Scientist: The target is an NlpE-like protein from Tenacibaculum, possibly a single domain of it: MRKITLVLFLFTTVFSSIAQNREGSLFYSTVEKTDSIYKANVDIYEVGKIEYIQIQLVDENKNELASEMAQLINREGKYFLSFKNTEKPVYPENIELTLKNEYNEINYPQINIKLYDASLRILDYSQTVFY

The starting binder is a nanobody: QVQLVESGGGLVQAGGSLRLSCTASGRTSSINKMAWFRQAPGKEREFLATVRWSDGSTYYMDSVKGRFTISRDKGKNTVYLQMDSLKPEDTAVYYCTALTLGYEIYLYWGQGTQVTVSS

Predicted starting complex, target first:
Amino acid sequence: MRKITLVLFLFTTVFSSIAQNREGSLFYSTVEKTDSIYKANVDIYEVGKIEYIQIQLVDENKNELASEMAQLINREGKYFLSFKNTEKPVYPENIELTLKNEYNEINYPQINIKLYDASLRILDYSQTVFY
Amino acid sequence: QVQLVESGGGLVQAGGSLRLSCTASGRTSSINKMAWFRQAPGKEREFLATVRWSDGSTYYMDSVKGRFTISRDKGKNTVYLQMDSLKPEDTAVYYCTALTLGYEIYLYWGQGTQVTVSS
């Protein structure tokens, strides 16, 4: 029984990839966890005022353990993502963000994806908890 | 690395005024924007206002527009929040933030300063 529960937990952790979003959300995302690496795929429905995208790891007490910021840049109708000191062309429907956590064990880690406008107002967010 | 230190918080009567200051130090040359947030007990941290560092342009949430004024002094690396017509609902820890757009994009936070508005 315990081995089956443990395998199910690990299987659920690996496949817990769909974030919880509010109704009327600007985007949806999937997050995959492999060891200490979190990989988010972000699908923005309409860019609008979105300028910054944050991937943030928090623990069960909501302490921020790690964070990375990206800038979504519009140049003559083409989009570019500036992330981790690298700029590349992107489609807003397929933005990939990665976050490495160097902490060994975290109970119920949570990944937040937050969208900001140019003024740093939070426009939307999603949360993915890994049980 | 950027460090932010807020000051100017305290206890004030409803209808009163306070001026918060936040001074940035360290690698400040890449600061693009500075902003104020607040967090009341048991509530989520909320955005209030921002100022663009290059030209001083501002943006405010409706809940504080007309009562709060954000400004900056580039020479002192300092952002201010003038808070007028304070209400008990404005009681919170106020946080300064700075967005940097250097090699890496990062959002820095101060430790916060307590503002308490008594009725």

How does it sit on the target?

Colleague: All structures and outcomes here are a model's predictions, plausible but untested by experiment. Numbering is sequential along each chain, with no antibody scheme. The binder's K33, F47, T50, Y59 and M61 gather around the target loop from A118 to R121. In CDR3, L99 rests against target Y52 and L120, I105 against target M69 and Q71, and Y103 against target N85.

Scientist: Binder T50, in CDR2, lies against target S119 and hydrogen-bonds to its backbone. What does T50→W do?

Colleague: It is predicted to weaken binding greatly, leaving no reliable pose. Tryptophan is probably too bulky so close to the loop. The starting design remains the baseline, meaning the best so far, on which each trial builds.

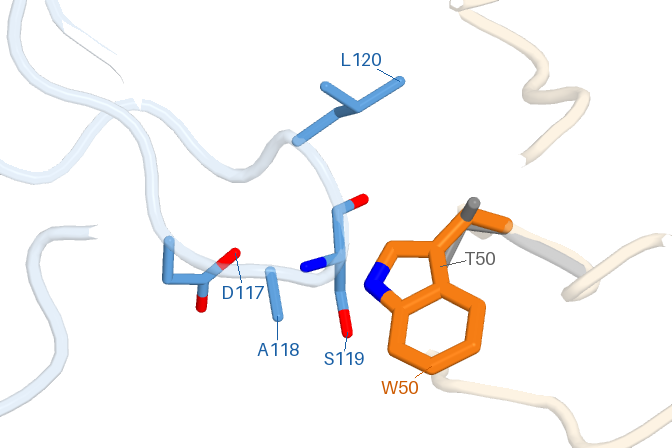
T50→W is overlaid on the baseline pose near target D117 to L120, with the old side chain gray, the new one orange and target residues blue. The close-ups each come from a single predicted structure, whose polar contacts are dashed; the text goes by what most predictions agree on, which may be fewer bonds.

Scientist: What about Y103→D, replacing the ring that rests on target N85?

Colleague: That is predicted to strengthen binding, so D103 enters the baseline. The aspartate only grazes N85. The ring seems dispensable, though the contacts don't explain the gain.

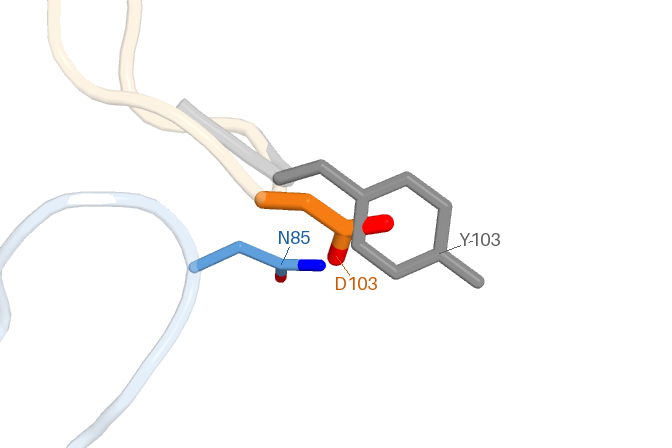
Y103→D is shown beside target N85.

Scientist: Next is Y59→R/D103→Y/I105→A. Binder Y59 contacts target S119 and hydrogen-bonds to R121, while D103 grazes target N85 and I105 covers target M69 and Q71.

Colleague: Predicted binding is far weaker, with no dependable placement. Arginine may repel target R121, alanine offers little surface, and tyrosine undoes the previous gain, but their shares can't be separated.

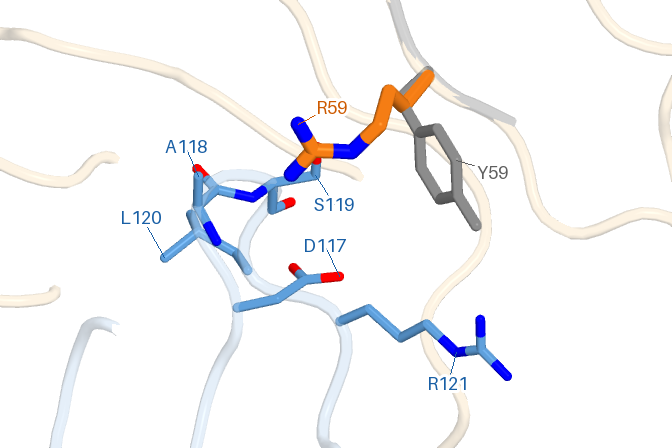
Y59→R is overlaid on the baseline pose near target D117 to R121.

Scientist: Binder E104 brushes target N85. What happens when E104→K reverses its charge?

Colleague: Binding is predicted to stay about the same, and the baseline keeps E104. The lysine forms a salt bridge with target E68, but the cost of pulling both charges from water may offset their attraction.

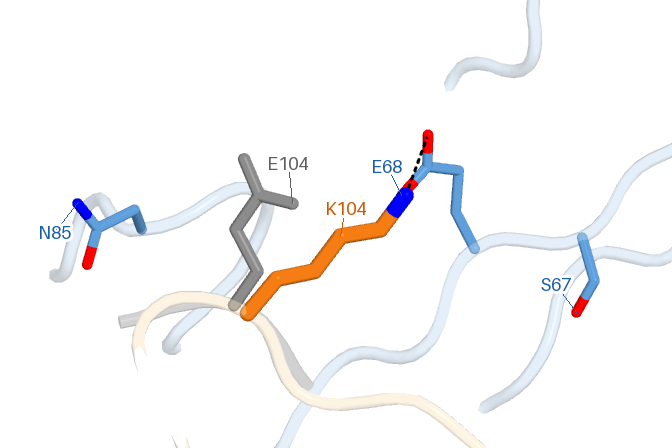
E104→K appears with target S67, E68 and N85.

Scientist: And Y106→S, where the binder's tyrosine lightly touches target E64, S67 and M69?

Colleague: This substitution is predicted to weaken binding. Serine retains only a faint contact with M69. Perhaps the ring's light contacts add up, or it supports the shape of CDR3.

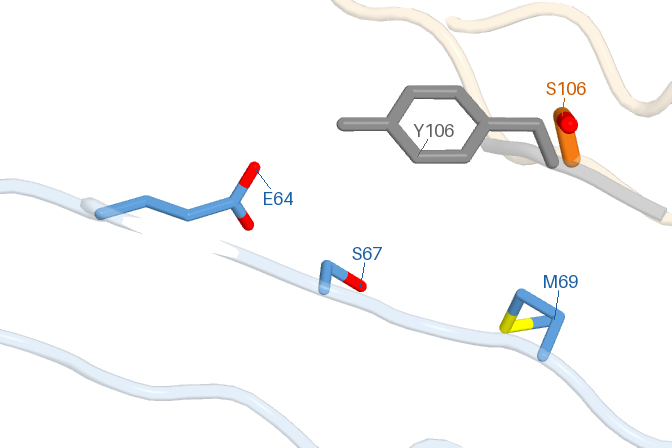
Y106→S is shown near target E64, S67 and M69.

Scientist: How does N32→T/I105→P/Y106→M fare? Binder N32 just reaches target Y52, I105 sits on target M69 and Q71, and Y106 makes those light contacts.

Colleague: The combination is predicted to weaken binding sharply, and no clear pose emerges. Proline restricts the backbone and could distort CDR3, although the other substitutions may also contribute.

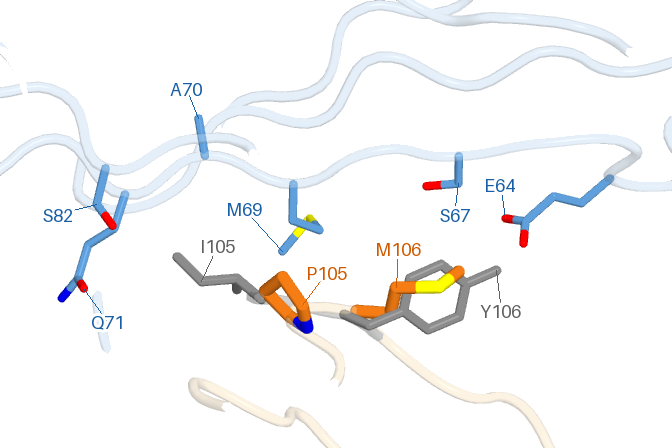
I105→P/Y106→M is overlaid on the baseline pose near target E64, S67, M69 and Q71.

Scientist: Consider Y59→D/I105→V/L107→A. Binder Y59 meets target S119 and R121, I105 meets target M69 and Q71, and L107 lies against target M69 and Y116.

Colleague: Much weaker binding is predicted, without a trustworthy pose. All three side chains shrink, so the binder plausibly loses packing on both the target's loop and its strands.

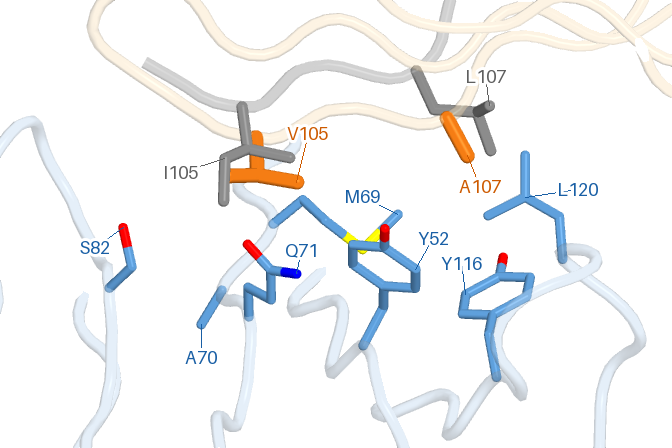
I105→V/L107→A appears among target residues including M69, Q71 and Y116.

Scientist: What of N32→A/Y59→F/T97→L? Binder N32 and T97 skim target Y52 and L120 respectively, and Y59 has its hydrogen bond to target R121.

Colleague: Together they are predicted to weaken binding severely, leaving the placement uncertain. Phenylalanine lacks tyrosine's hydroxyl, and leucine might crowd its neighbours, but neither explanation is tested alone.

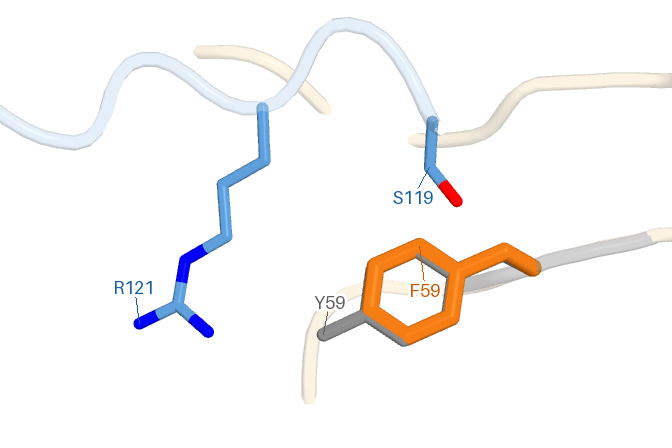
Y59→F is overlaid on the baseline pose beside target S119 and R121.

Scientist: Back at binder T50, which hydrogen-bonds to the backbone of target S119, what does T50→N give?

Colleague: A large predicted loss of binding, with no convincing pose. Asparagine can form hydrogen bonds too, so polarity seems insufficient. Taken with tryptophan, it suggests that threonine's compact shape matters here.

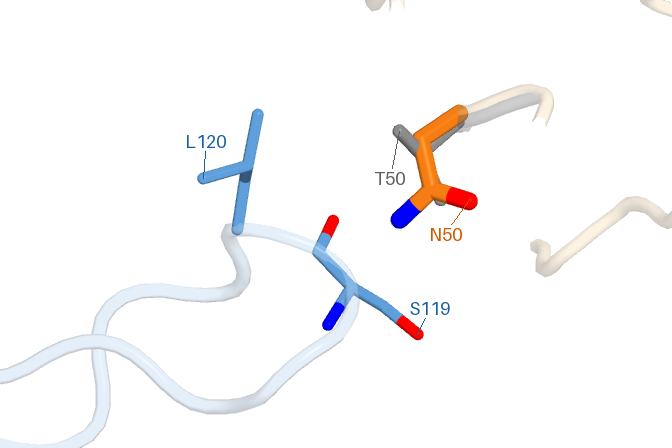
T50→N is overlaid on the baseline pose beside target S119 and L120.

Scientist: Binder T97 has only a glancing contact with target L120. How about T97→V?

Colleague: Predicted binding is essentially unchanged, so T97 stays. Valine makes no persistent target contact, and target L120 now packs against binder L107 in place of binder K33. Valine resembles threonine in shape, which may be why it is tolerated.

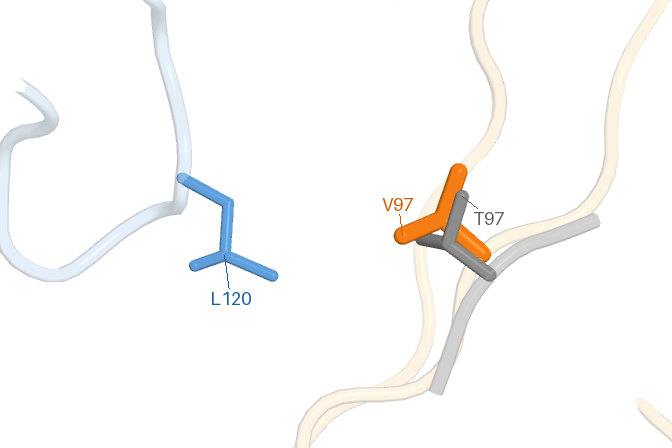
T97→V is shown with target L120.

Scientist: Binder L99 nestles against target Y52 and L120. What follows from L99→I?

Colleague: It is predicted to weaken binding drastically, and the model finds no reliable arrangement. Isoleucine is the same size but branches closer to the backbone, so this hydrophobic patch probably selects for shape.

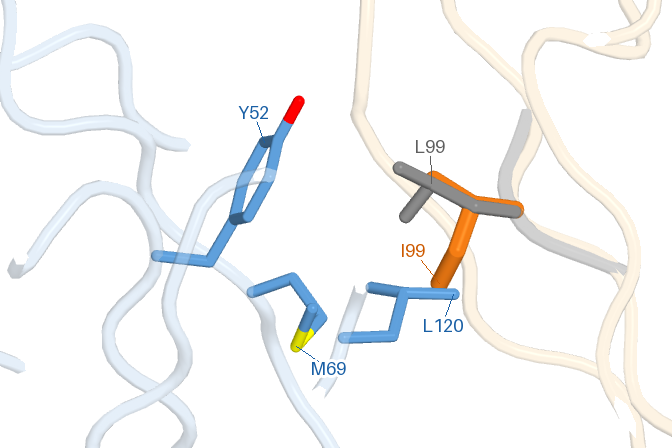
L99→I is overlaid on the baseline pose near target Y52, M69 and L120.

Scientist: Then comes E104→G/I105→S/L107→E. Binder E104 brushes target N85, while I105 and L107 between them cover target M69, Q71 and Y116.

Colleague: Binding is predicted to weaken greatly, with no settled pose. Polar and charged side chains likely suit the surface around target M69 poorly, though glycine could also loosen CDR3.

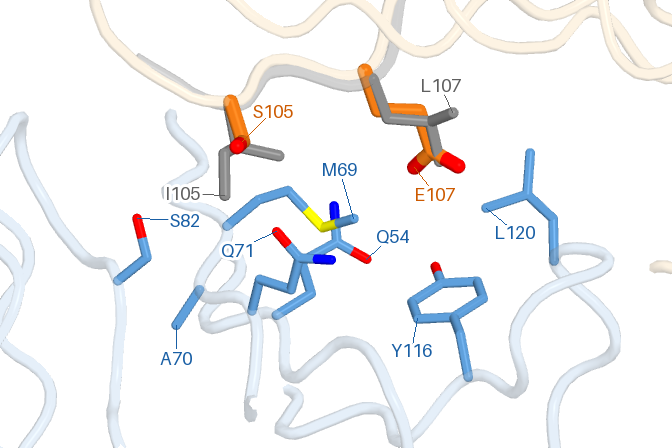
I105→S/L107→E is overlaid on the baseline pose near target M69, Q71 and Y116.

Scientist: The baseline still differs from the start only at D103, which grazes target N85. What does D103→G do?

Colleague: It is predicted to strengthen binding, and G103 is carried forward. Glycine also only grazes N85, so that contact offers no explanation. Since both replacements outdo tyrosine, less bulk here may help CDR3 settle.

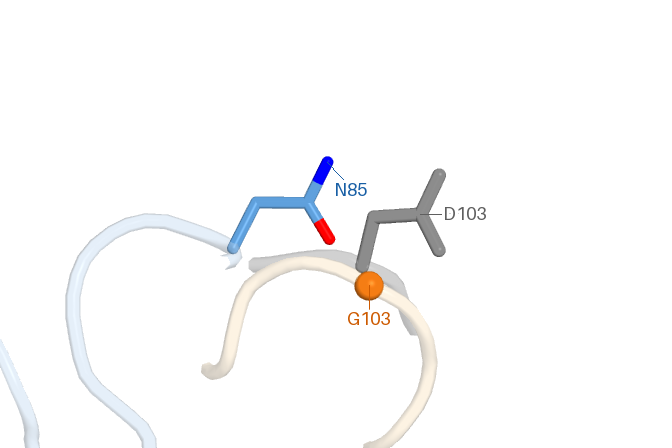
D103→G is shown beside target N85.

Scientist: Now take T100→A/G103→D/E104→K. Binder T100 has no lasting target contact, G103 skims target N85, and E104 now lies against target K84 and N85.

Colleague: This set is predicted to strengthen binding and becomes the baseline. Binder K104 packs against target E68 and forms a salt bridge with it, D103 grazes target N85, and A100 makes no steady contact. Binder K33 loses its packing on target A118.

The salt bridge is a tempting explanation, but the earlier E104→K trial also paired D103 with K104 and was neutral. This design differs from that one only by T100→A, suggesting that alanine helps in this setting, perhaps through loop shape.

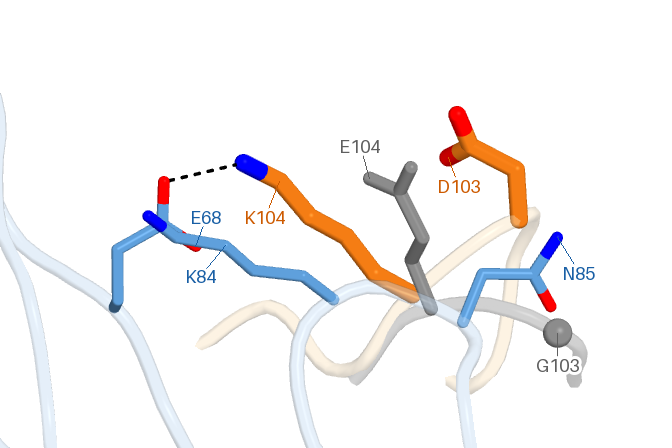
G103→D/E104→K appears with target E68, K84 and N85.

Scientist: Binder L107 rests on target M69 and Y116. What about L107→P?

Colleague: Far weaker binding is predicted, and no credible pose remains. Proline probably sacrifices leucine's hydrophobic reach while constraining the backbone.

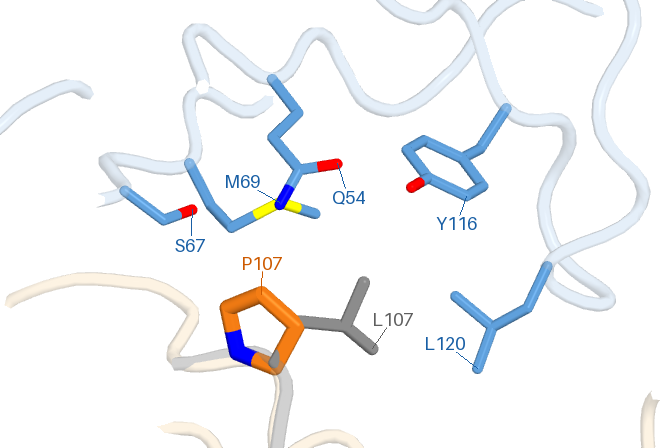
L107→P is overlaid on the baseline pose near target M69, Y116 and L120.

Scientist: And A35→T/T50→S/L107→E? Binder A35 just reaches target L120, T50 lies against target S119, and L107 covers target M69 and Y116.

Colleague: These are predicted to weaken binding severely, with no dependable pose, so the baseline stands. A charge in leucine's hydrophobic place is a plausible cause, but the changes beside the target loop could matter too.

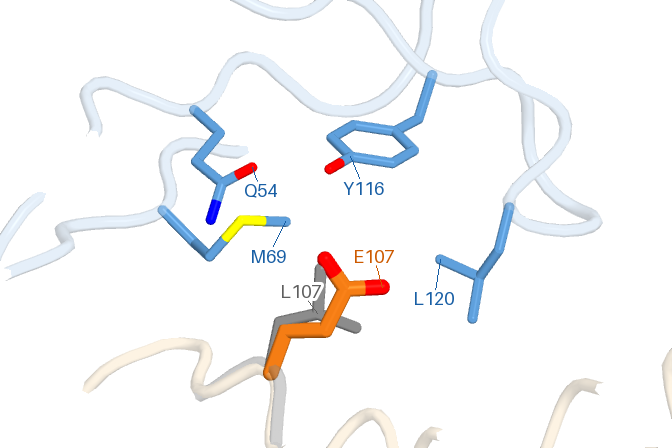
L107→E is overlaid on the baseline pose near target Q54, M69, Y116 and L120.

Scientist: Which design comes out best overall?

Colleague: The one carrying T100→A/Y103→D/E104→K: QVQLVESGGGLVQAGGSLRLSCTASGRTSSINKMAWFRQAPGKEREFLATVRWSDGSTYYMDSVKGRFTISRDKGKNTVYLQMDSLKPEDTAVYYCTALALGDKIYLYWGQGTQVTVSS

It is predicted to bind far more strongly than the starting design, with moderate confidence in the modelled interface.

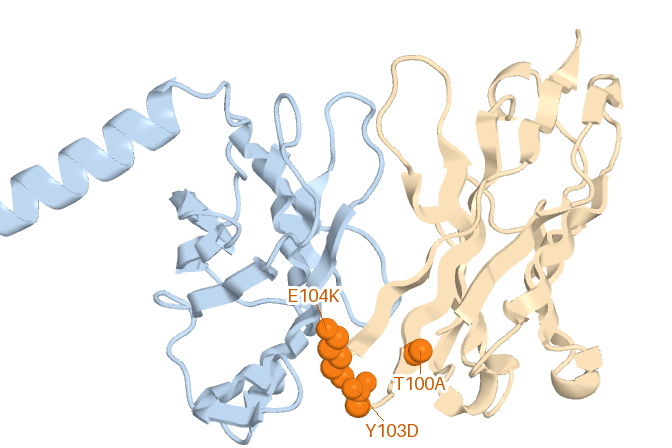
The final complex shows the target in pale blue and the binder in pale orange, with side chains that differ from the start as orange spheres.

Scientist: So what does this target want from a binder?

Colleague: The predictions favor a close fit around the target loop from A118 to I122. Binder K33 hydrogen-bonds to the backbone of target A118, while compact T50 and aromatic Y59 meet target S119. The binder's framework takes part too, with F37, F47 and M61 against that loop and E44 hydrogen-bonding to target Y125, though neither these nor K33 are varied.

In CDR3, they favor leucine at 99 against target Y52 and L120, and hydrophobic I105 and L107 around target M69, with tyrosine preferred to serine at 106. The room for change lies at binder positions 100, 103 and 104, where the favored combination is alanine, aspartate and a lysine facing target E68.

They argue against tryptophan or asparagine at binder position 50, isoleucine at 99 and proline at 107. Replacing Y59, or making 105 and 107 smaller or polar, also looks risky, though that evidence comes from combined substitutions.